User: A phenylalanine on a loop of my target, a bacterial HIT domain-containing protein, lies against the heavy chain of an antibody Fv.

Target: MDCIFCKIIANEIPSTKVFDSERLIVIEDISAQAPTHLLVIPKKHYDSILDCDDDLFMTEAIAAARELSKKYKVDEKGFRLVINTNEEGGQTVFHLHMHIIGGRQLTGQMG

Starting Fv: VH: QVQLVQSGAEVKKPGASVKVSCKASGYLIFANFVHWVRQAPGQGLEWMGYINLKKDKTKYNEKFRGKATMTSDTSASTAYMELSSLRSDDTAVYYCARNHLTGPTFAYWGQGTTVTVSS VL: DIVMTQSPSTLSASVGDRVTITCKASQDIDDNLAWYQQKPGKAPKLLISDADFLQSGVPSRFSGSGSGTEFTLTISSLQPDDFATYFCQQLFSSHRTFGQGTKLEIK

Structure prediction before any mutation:
């Protein structure tokens, strides 16, 4: 009840789903930080990557990211995949998610 | 409707305490972080700290440690900030703010609560 | 703590002017900087994230630039609605400090 991504997965809250499979969804971030900003979200709730015991999630997440990078035309110019973990890692929603960020020049500084 | 609604203005005497509320609506009821920001009369914005509703943890600006206590009632979709041992220099507008769902910027702000401490 | 220093503190300008406000960070914050607009009696409004990413609904006359320690907010042709106080905020650390503000006044 207190997880917005669980509610989105259950279709209790509207979202722009751009990929939907048995294991995961991908949605557009409503608070985009770049022209392309997608969220790859496992349908099973894990608080972070530290709790994720499903090795196939990452395999499917990477495959989805490759496909969507072409759809969003960031495959040639480039994009970044980011998983934030806990407060100092920049995690603000405690349901595991991977960002796909692109469509602008990203800085080389990591952190 | 997505908004943060704060409790009304308060007038207090030195030494008293005040508890400001911040109620979320729309998808903000699922927010994991609520930040508090102070603005003294004619002054700039001052970050006070946050409460992480999921982990039930707080982080305070050291200036406000011992002065401010941040709590929440998730069943009421409401965050609280209590100020103790009020002094005249605690007179300010107090805002709650929330980031976009997954980003760090303060995209949503409450309307502000004016706390006046009269000597 | 990361100190954010804005300049000027007050800027007088006329409608149609190009204005520039600067914000300096006490350490390298990469592009982790936001700009806010605040009108009297109102809560701040987010204008720009990531130093240069304009938020939805914000007029294109607003732009941001910079990285590292120096950042600018530019209004290319000042409109009556733009007279307000502007704040920068660093988002590099969890201690989200603001600059002291720049009051943009009508000349």
């Amino acid at each position: 009840m207190d997880c917005i991504f669980c509610k989105i997965i259950a279709n209790e809250i509207p979202s722009t789903k751009v990929f939907d499979s048995e294991r995961l969804i991908v949605i557009e971030d409503i608070s985009a930080q770049a022209p392309t900003h997608l969220l790859v979200i496992p349908k099973k709730h894990y608080d972070s990557i530290l709790d994720c015991d499903d090795d196939l999630f990452m395999t499917e997440a990477i495959a989805a990211a490759r496909e969507l990078s072409k759809k969003y035309k960031v495959d040639e110019k480039g994009f970044r995949l980011v998983i934030n973990t806990n407060e100092e890692g920049g995690q603000t929603v405690f349901h595991l998610h991977m960002h796909i960020i692109g469509g602008r020049q990203l800085t080389g500084q990591m952190g | 409707q997505v908004q943060l609604v704060q409790s009304g203005a308060e007038v207090k005497k030195p030494g008293a305490s005040v508890k400001v509320s911040c109620k979320a609506s729309g998808y903000l009821i699922f927010a994991n972080f609520v930040h508090w920001v102070r603005q003294a009369p004619g002054q700039g914005l001052e970050w006070m700290g946050y409460i992480n509703l999921k982990k039930d943890k707080t982080k305070y600006n050291e200036k406000f440690r011992g002065k401010a206590t941040m709590t929440s009632d998730t069943s009421a979709s409401t965050a609280y900030m209590e100020l103790s041992s009020l002094r005249s220099d605690d007179t300010a507008v107090y805002y709650c703010a929330r980031n976009h769902l997954t980003g760090p910027t303060f995209a949503y702000w409450g309307q502000g609560t004016t706390v006046t401490v009269s000597s | 703590d990361i100190v954010m220093t804005q300049s000027p503190s007050t800027l007088s300008a006329s409608v149609g002017d190009r204005v520039t406000i600067t914000c300096k960070a006490s350490q390298d914050i990469d592009d982790n900087l936001a700009w806010y607009q605040q009108k009297p009696g109102k809560a701040p409004k987010l204008l720009i994230s990531d130093a240069d990413f304009l938020q939805s609904g914000v007029p294109s006359r607003f732009s941001g630039s910079g990285s590292g320690t120096e950042f600018t907010l530019t209004i290319s042709s000042l409109q009556p609605d733009d007279f307000a106080t502007y704040f920068c905020q660093q988002l590099f650390s969890s201690h989200r400090t603001f600059g002291q503000g720049t009051k943009l006044e009508i000349k």

How do they meet?

Advisor: Every structure and change in binding here is a computed prediction, unconfirmed by measurement. HC and LC mark the antibody's heavy and light chains, unlabelled residues are the target's, and numbering is sequential along each chain.

That phenylalanine, Phe94, meets CDR-H1 and CDR-H2. CDR-H3 reaches Asp29, Leu39 and Thr92, while the LC covers Ala32 through Pro35 and the tail around Arg104. Each step is compared with the parent sequence, the best design so far.

User: Say we put tyrosine in place of HC Lys54, which salt-bridges Asp47 and touches Phe94, and tryptophan in place of LC Phe53, which lies along Ala32 through Pro35. Gain, loss, or no real change?

Advisor: A predicted gain, and both mutations are kept. The tyrosine hydrogen-bonds to Asp47 and still touches Phe94. The tryptophan bonds to the Ala32 backbone and reaches Arg104, which loses its salt bridge to LC Asp31. Rings that also donate hydrogen bonds may suit both patches.

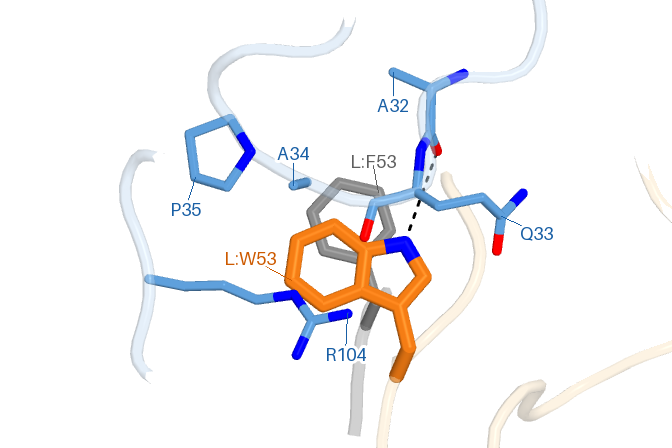
Tryptophan in place of LC Phe53, near Ala32 and Arg104, with the old side chain gray, the new orange and target residues blue. Only one of the repeated predictions is pictured each time, with dashes for its possible hydrogen bonds; the text counts only contacts that most of the models share.

User: Is it a better binder with tyrosine in place of HC Asn52, which hydrogen-bonds to Glu87, and histidine in place of LC Trp53, beside Ala32?

Advisor: No, it's predicted to be far poorer. No reliable structure emerges, so crowding near Glu87 and lost tryptophan packing are only guesses.

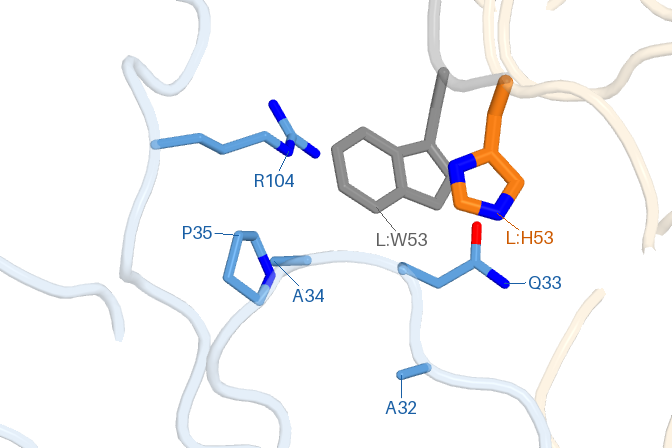
Histidine in place of LC Trp53, with Ala32 through Pro35 and Arg104.

User: Tell me whether binding changes with asparagine in place of HC Lys55, which touches Phe94, and tyrosine in place of LC Asp31, which touches Thr107.

Advisor: It seems to: predicted binding weakens. The modelled arrangement is too uncertain to say why.

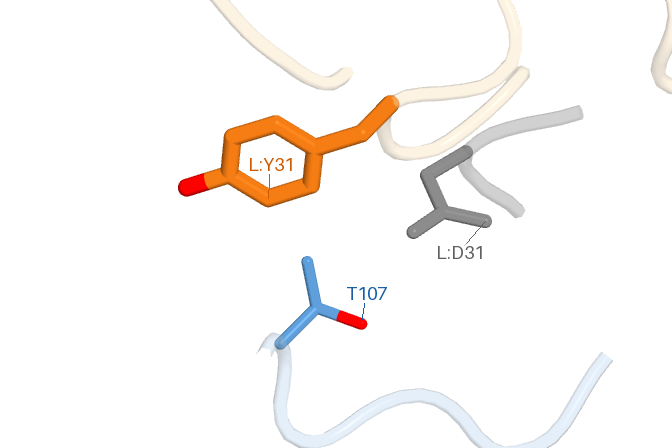
Tyrosine in place of LC Asp31, with Thr107.

User: In CDR-H1, HC Phe30 rests on Asp2 through Ile4, Lys7 and Ile13, and HC Asn32 on Thr92 and Phe94. Suppose we put tyrosine in place of the first and phenylalanine in place of the second. Gain, loss, or neither?

Advisor: A large predicted loss. The new contacts can't be placed, though added bulk is a plausible cause.

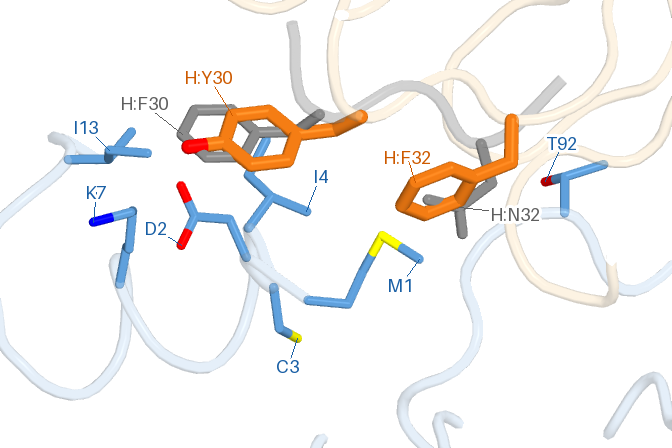
Tyrosine in place of HC Phe30 and phenylalanine in place of HC Asn32, with Ile4, Lys7 and Thr92.

User: From those same contacts, does tyrosine in place of HC Phe30 with threonine in place of HC Asn32 make a better binder?

Advisor: Yes, it's predicted to be better, and both join the parent sequence. The tyrosine keeps most of the old packing, while the threonine bonds to the Thr92 backbone and touches Phe94. Only HC position 32 differs from the previous step, suggesting that a small polar side chain fits where a ring cannot.

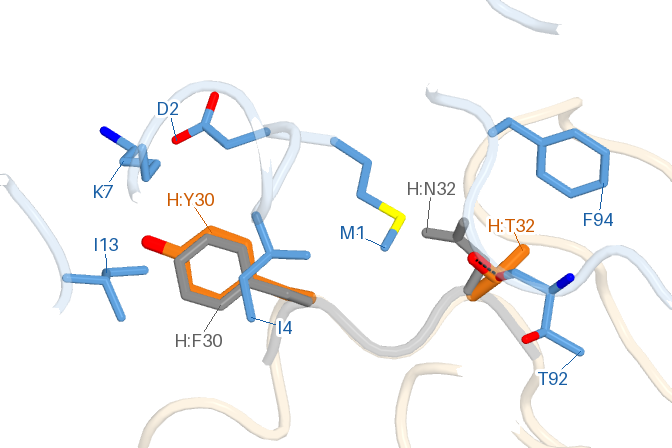
Tyrosine in place of HC Phe30 and threonine in place of HC Asn32, with Ile4, Thr92 and Phe94.

User: HC Ile29 grazes Met1, while HC Tyr54 bonds to His45 and Asp47 and touches Met1 and Phe94. Does tyrosine in place of HC Ile29, with leucine in place of HC Tyr54, affect binding?

Advisor: It seems to: computed binding weakens sharply. There is no dependable structure, but leucine cannot make those hydrogen bonds, which may contribute.

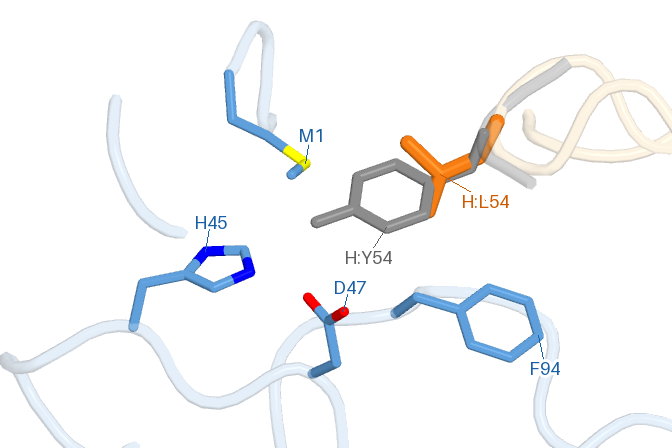
Leucine in place of HC Tyr54, with His45, Asp47 and Phe94.

User: Say we put tryptophan in place of HC Tyr27, now without a lasting contact, and leucine in place of HC His100, which touches Ser31. Gain, loss, or no real change?

Advisor: A predicted gain, so both carry forward. The tryptophan meets Ile4, the leucine stays against Ser31, and neighbouring HC Leu101 picks up Val93. Extra nonpolar packing may explain it, though neither mutation is isolated.

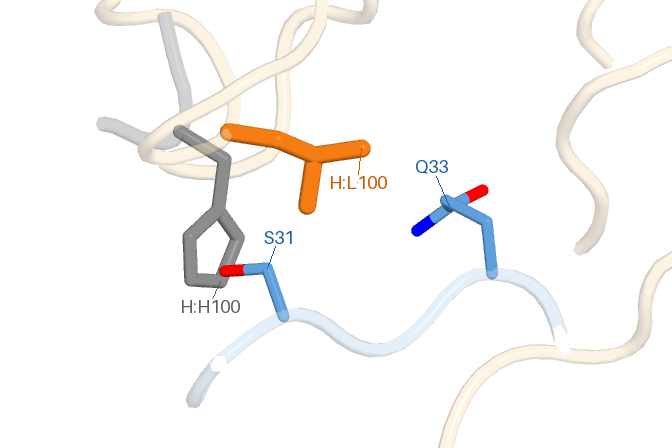
Leucine in place of HC His100, with Ser31 and Gln33.

User: Is binding better with isoleucine in place of HC Pro104, which skims Thr92, and phenylalanine in place of LC Trp53, which bonds to Ala32?

Advisor: No, the predictions are on par, and the parent sequence stays. The isoleucine reaches Gly90, while phenylalanine gives up the Ala32 bond, Pro35 and Arg104. The effects may be small or may cancel.

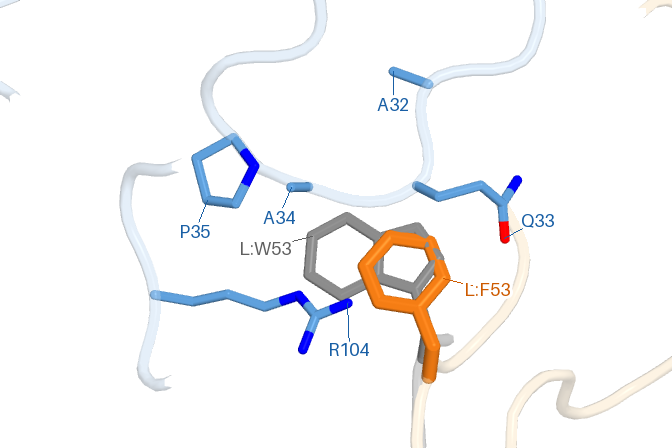
Phenylalanine in place of LC Trp53, with Ala32, Pro35 and Arg104.

User: Tell me whether binding responds to tyrosine in place of LC Asp52, which salt-bridges Arg104, plus leucine in place of LC Trp53, over Ala32 through Pro35.

Advisor: It seems to: modelled binding weakens. The tyrosine hydrogen-bonds to Arg104 and touches Thr107, but the leucine only brushes Gln33 and Arg104. That probably fails to replace a charge pair and a broad ring.

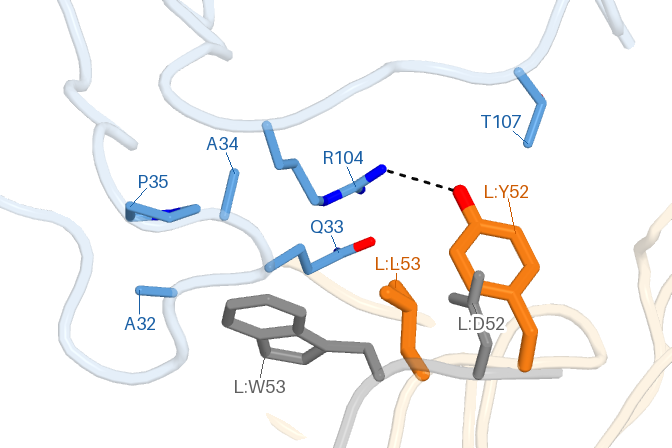
Tyrosine in place of LC Asp52 and leucine in place of LC Trp53, with Gln33, Arg104 and Thr107.

User: In CDR-H3, take aspartate in place of HC Asn99, which grazes Thr92, and asparagine in place of HC Leu100, against Ser31. Gain, loss, or neither?

Advisor: A predicted loss, although the asparagine hydrogen-bonds to Ser31 and the aspartate still grazes Thr92. The contacts don't explain it well; shielding polar groups from water may be costly.

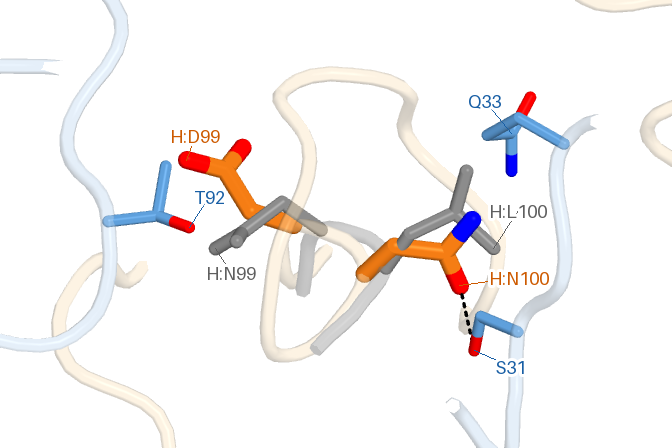
Aspartate in place of HC Asn99 and asparagine in place of HC Leu100, with Ser31 and Thr92.

User: Is the version with tyrosine in place of HC Lys55, against Phe94, and isoleucine in place of HC Pro104, skimming Thr92, a better binder?

Advisor: Yes, by prediction, and both are kept. The tyrosine retains Phe94 and hydrogen-bonds to Asp47, while the isoleucine settles against Gly90 and Thr92. The earlier pair containing this isoleucine made no difference, which tentatively points to the tyrosine.

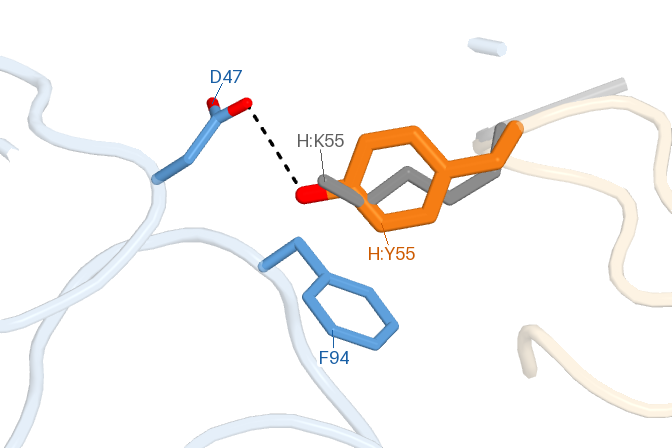
Tyrosine in place of HC Lys55, with Asp47 and Phe94.

User: Does binding shift with serine in place of HC Gly103, whose backbone bonds to Thr92, and tyrosine in place of LC Phe92, which brushes Gly111?

Advisor: It doesn't appear to in the predictions, so neither is kept. The serine adds a hydrogen bond to Gln33, perhaps worth little more than one to water, and the tyrosine remains peripheral.

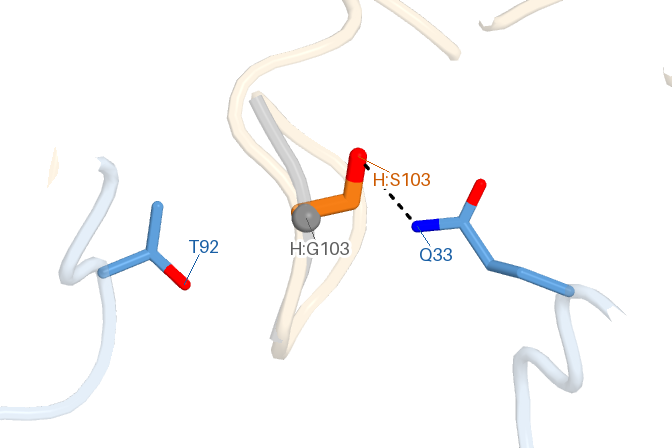
Serine in place of HC Gly103, with Gln33 and Thr92.

User: Say we pair serine in place of HC Gly103, beside Thr92, with leucine in place of HC Ala31, which grazes Met1. Gain, loss, or no real change?

Advisor: A computed gain, and both enter the parent sequence. Their own contacts are unchanged, but HC Thr102 now presses against Asp29 and Leu39, and framework HC Thr74 meets Met1. The benefit may be indirect.

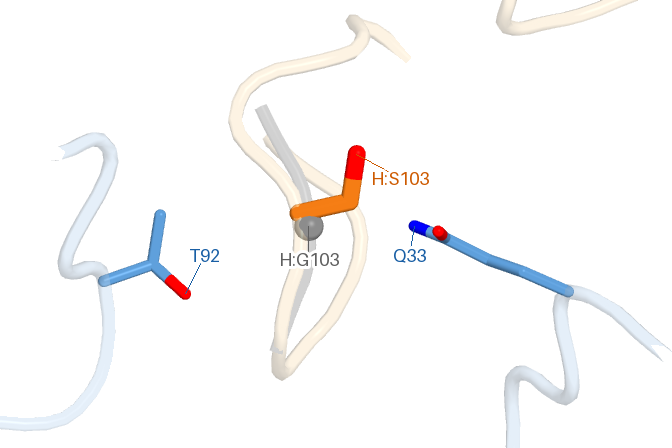
Serine in place of HC Gly103, shown beside Gln33 and Thr92.

User: Is it a better binder with phenylalanine in place of LC Trp53, bonded to Ala32, and glycine in place of LC Phe92, brushing Gly111?

Advisor: No, they're predicted to be on par, and the parent sequence stands. Phenylalanine still covers Ala32 through Ala34, which may suffice. Glycine makes no lasting contact, so the ring it replaces probably contributes little.

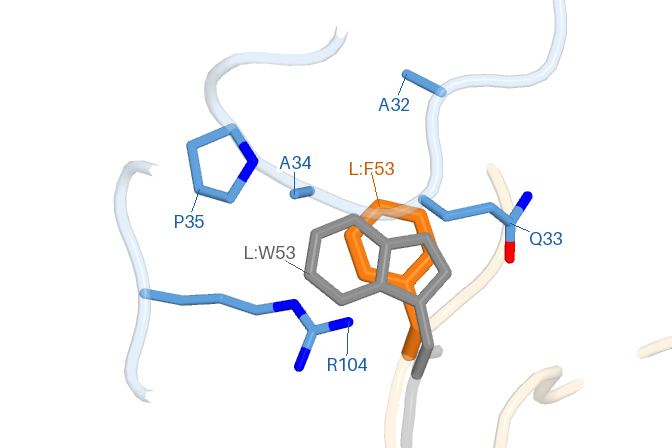
Phenylalanine in place of LC Trp53, with Ala32 through Pro35.

User: Tell me whether binding changes with valine in place of HC Thr102, which bonds to Asp29 and touches Leu39, and tyrosine in place of LC Phe92, near Gly111.

Advisor: It seems to: predicted binding weakens. Valine touches Leu39 and His99 but has no hydroxyl for Asp29. That is the likelier cause, since the tyrosine hardly meets the target.

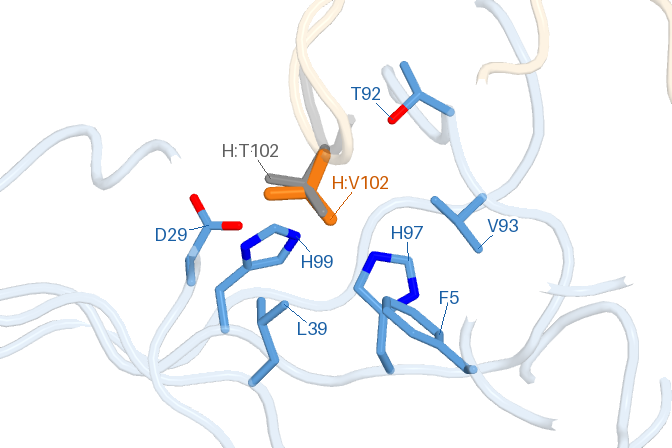
Valine in place of HC Thr102, with Asp29, Leu39 and His99.

User: Suppose we put lysine in place of HC Tyr55, bonded to Asp47, and phenylalanine in place of LC Trp53, bonded to Ala32. Gain, loss, or neither?

Advisor: A predicted loss. Both bonds disappear, though lysine still touches Phe94 and phenylalanine keeps Gln33, Ala34 and Arg104. This phenylalanine is tolerated in other pairs, so losing HC Tyr55 probably matters more.

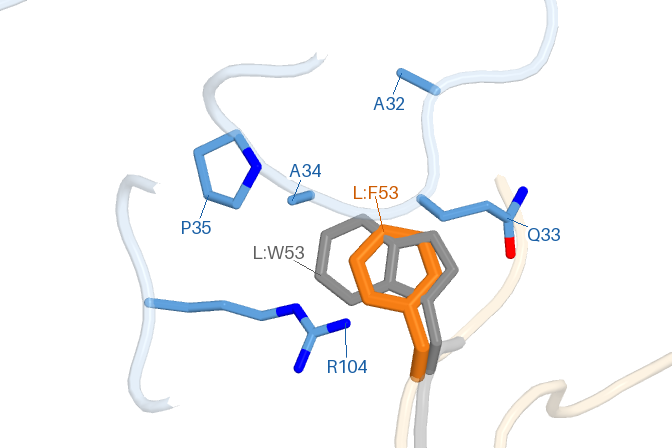
Phenylalanine in place of LC Trp53, with Ala32, Gln33 and Arg104.

User: Which design is best overall?

Advisor: The one formed when HC Leu31 and HC Ser103 join, which is predicted to bind far better than the start.

Its sequence: VH: QVQLVQSGAEVKKPGASVKVSCKASGWLIYLTFVHWVRQAPGQGLEWMGYINLYYDKTKYNEKFRGKATMTSDTSASTAYMELSSLRSDDTAVYYCARNLLTSITFAYWGQGTTVTVSS VL: DIVMTQSPSTLSASVGDRVTITCKASQDIDDNLAWYQQKPGKAPKLLISDADWLQSGVPSRFSGSGSGTEFTLTISSLQPDDFATYFCQQLFSSHRTFGQGTKLEIK

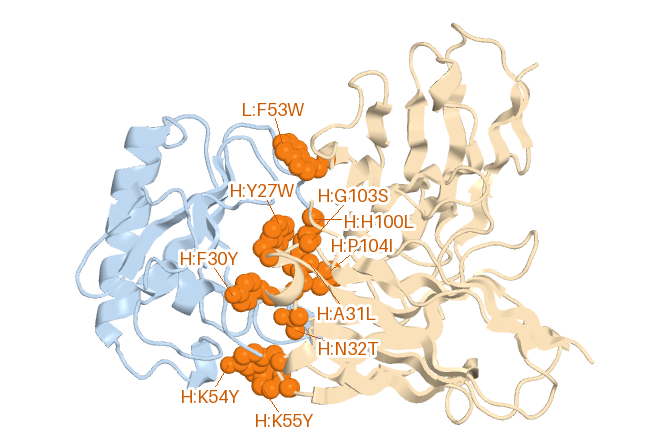
The final complex, with the target pale blue, the binder pale orange and side chains that differ from the start as orange spheres.

User: What does this target want from a binder?

Advisor: Mutations come in pairs here, so individual roles are inferred. The predictions favor tyrosines at HC 54 and 55, offering rings to Phe94 and hydroxyls to Asp47. They favor small hydroxyl-bearing residues at HC 32 and 102, facing the Thr92 backbone and Asp29, with nonpolar CDR-H3 side chains at HC 100, 101 and 104. An aromatic ring at HC 30 covers the Ile4 patch, and tryptophan or phenylalanine at LC 53 covers the Ala32 loop, beside LC Asp52 paired with Arg104.

They disfavor a bulky ring at HC 32 and the pairs that strip hydroxyls from HC 54, 55 or 102, make HC 99 and 100 more polar, or put histidine or leucine at LC 53.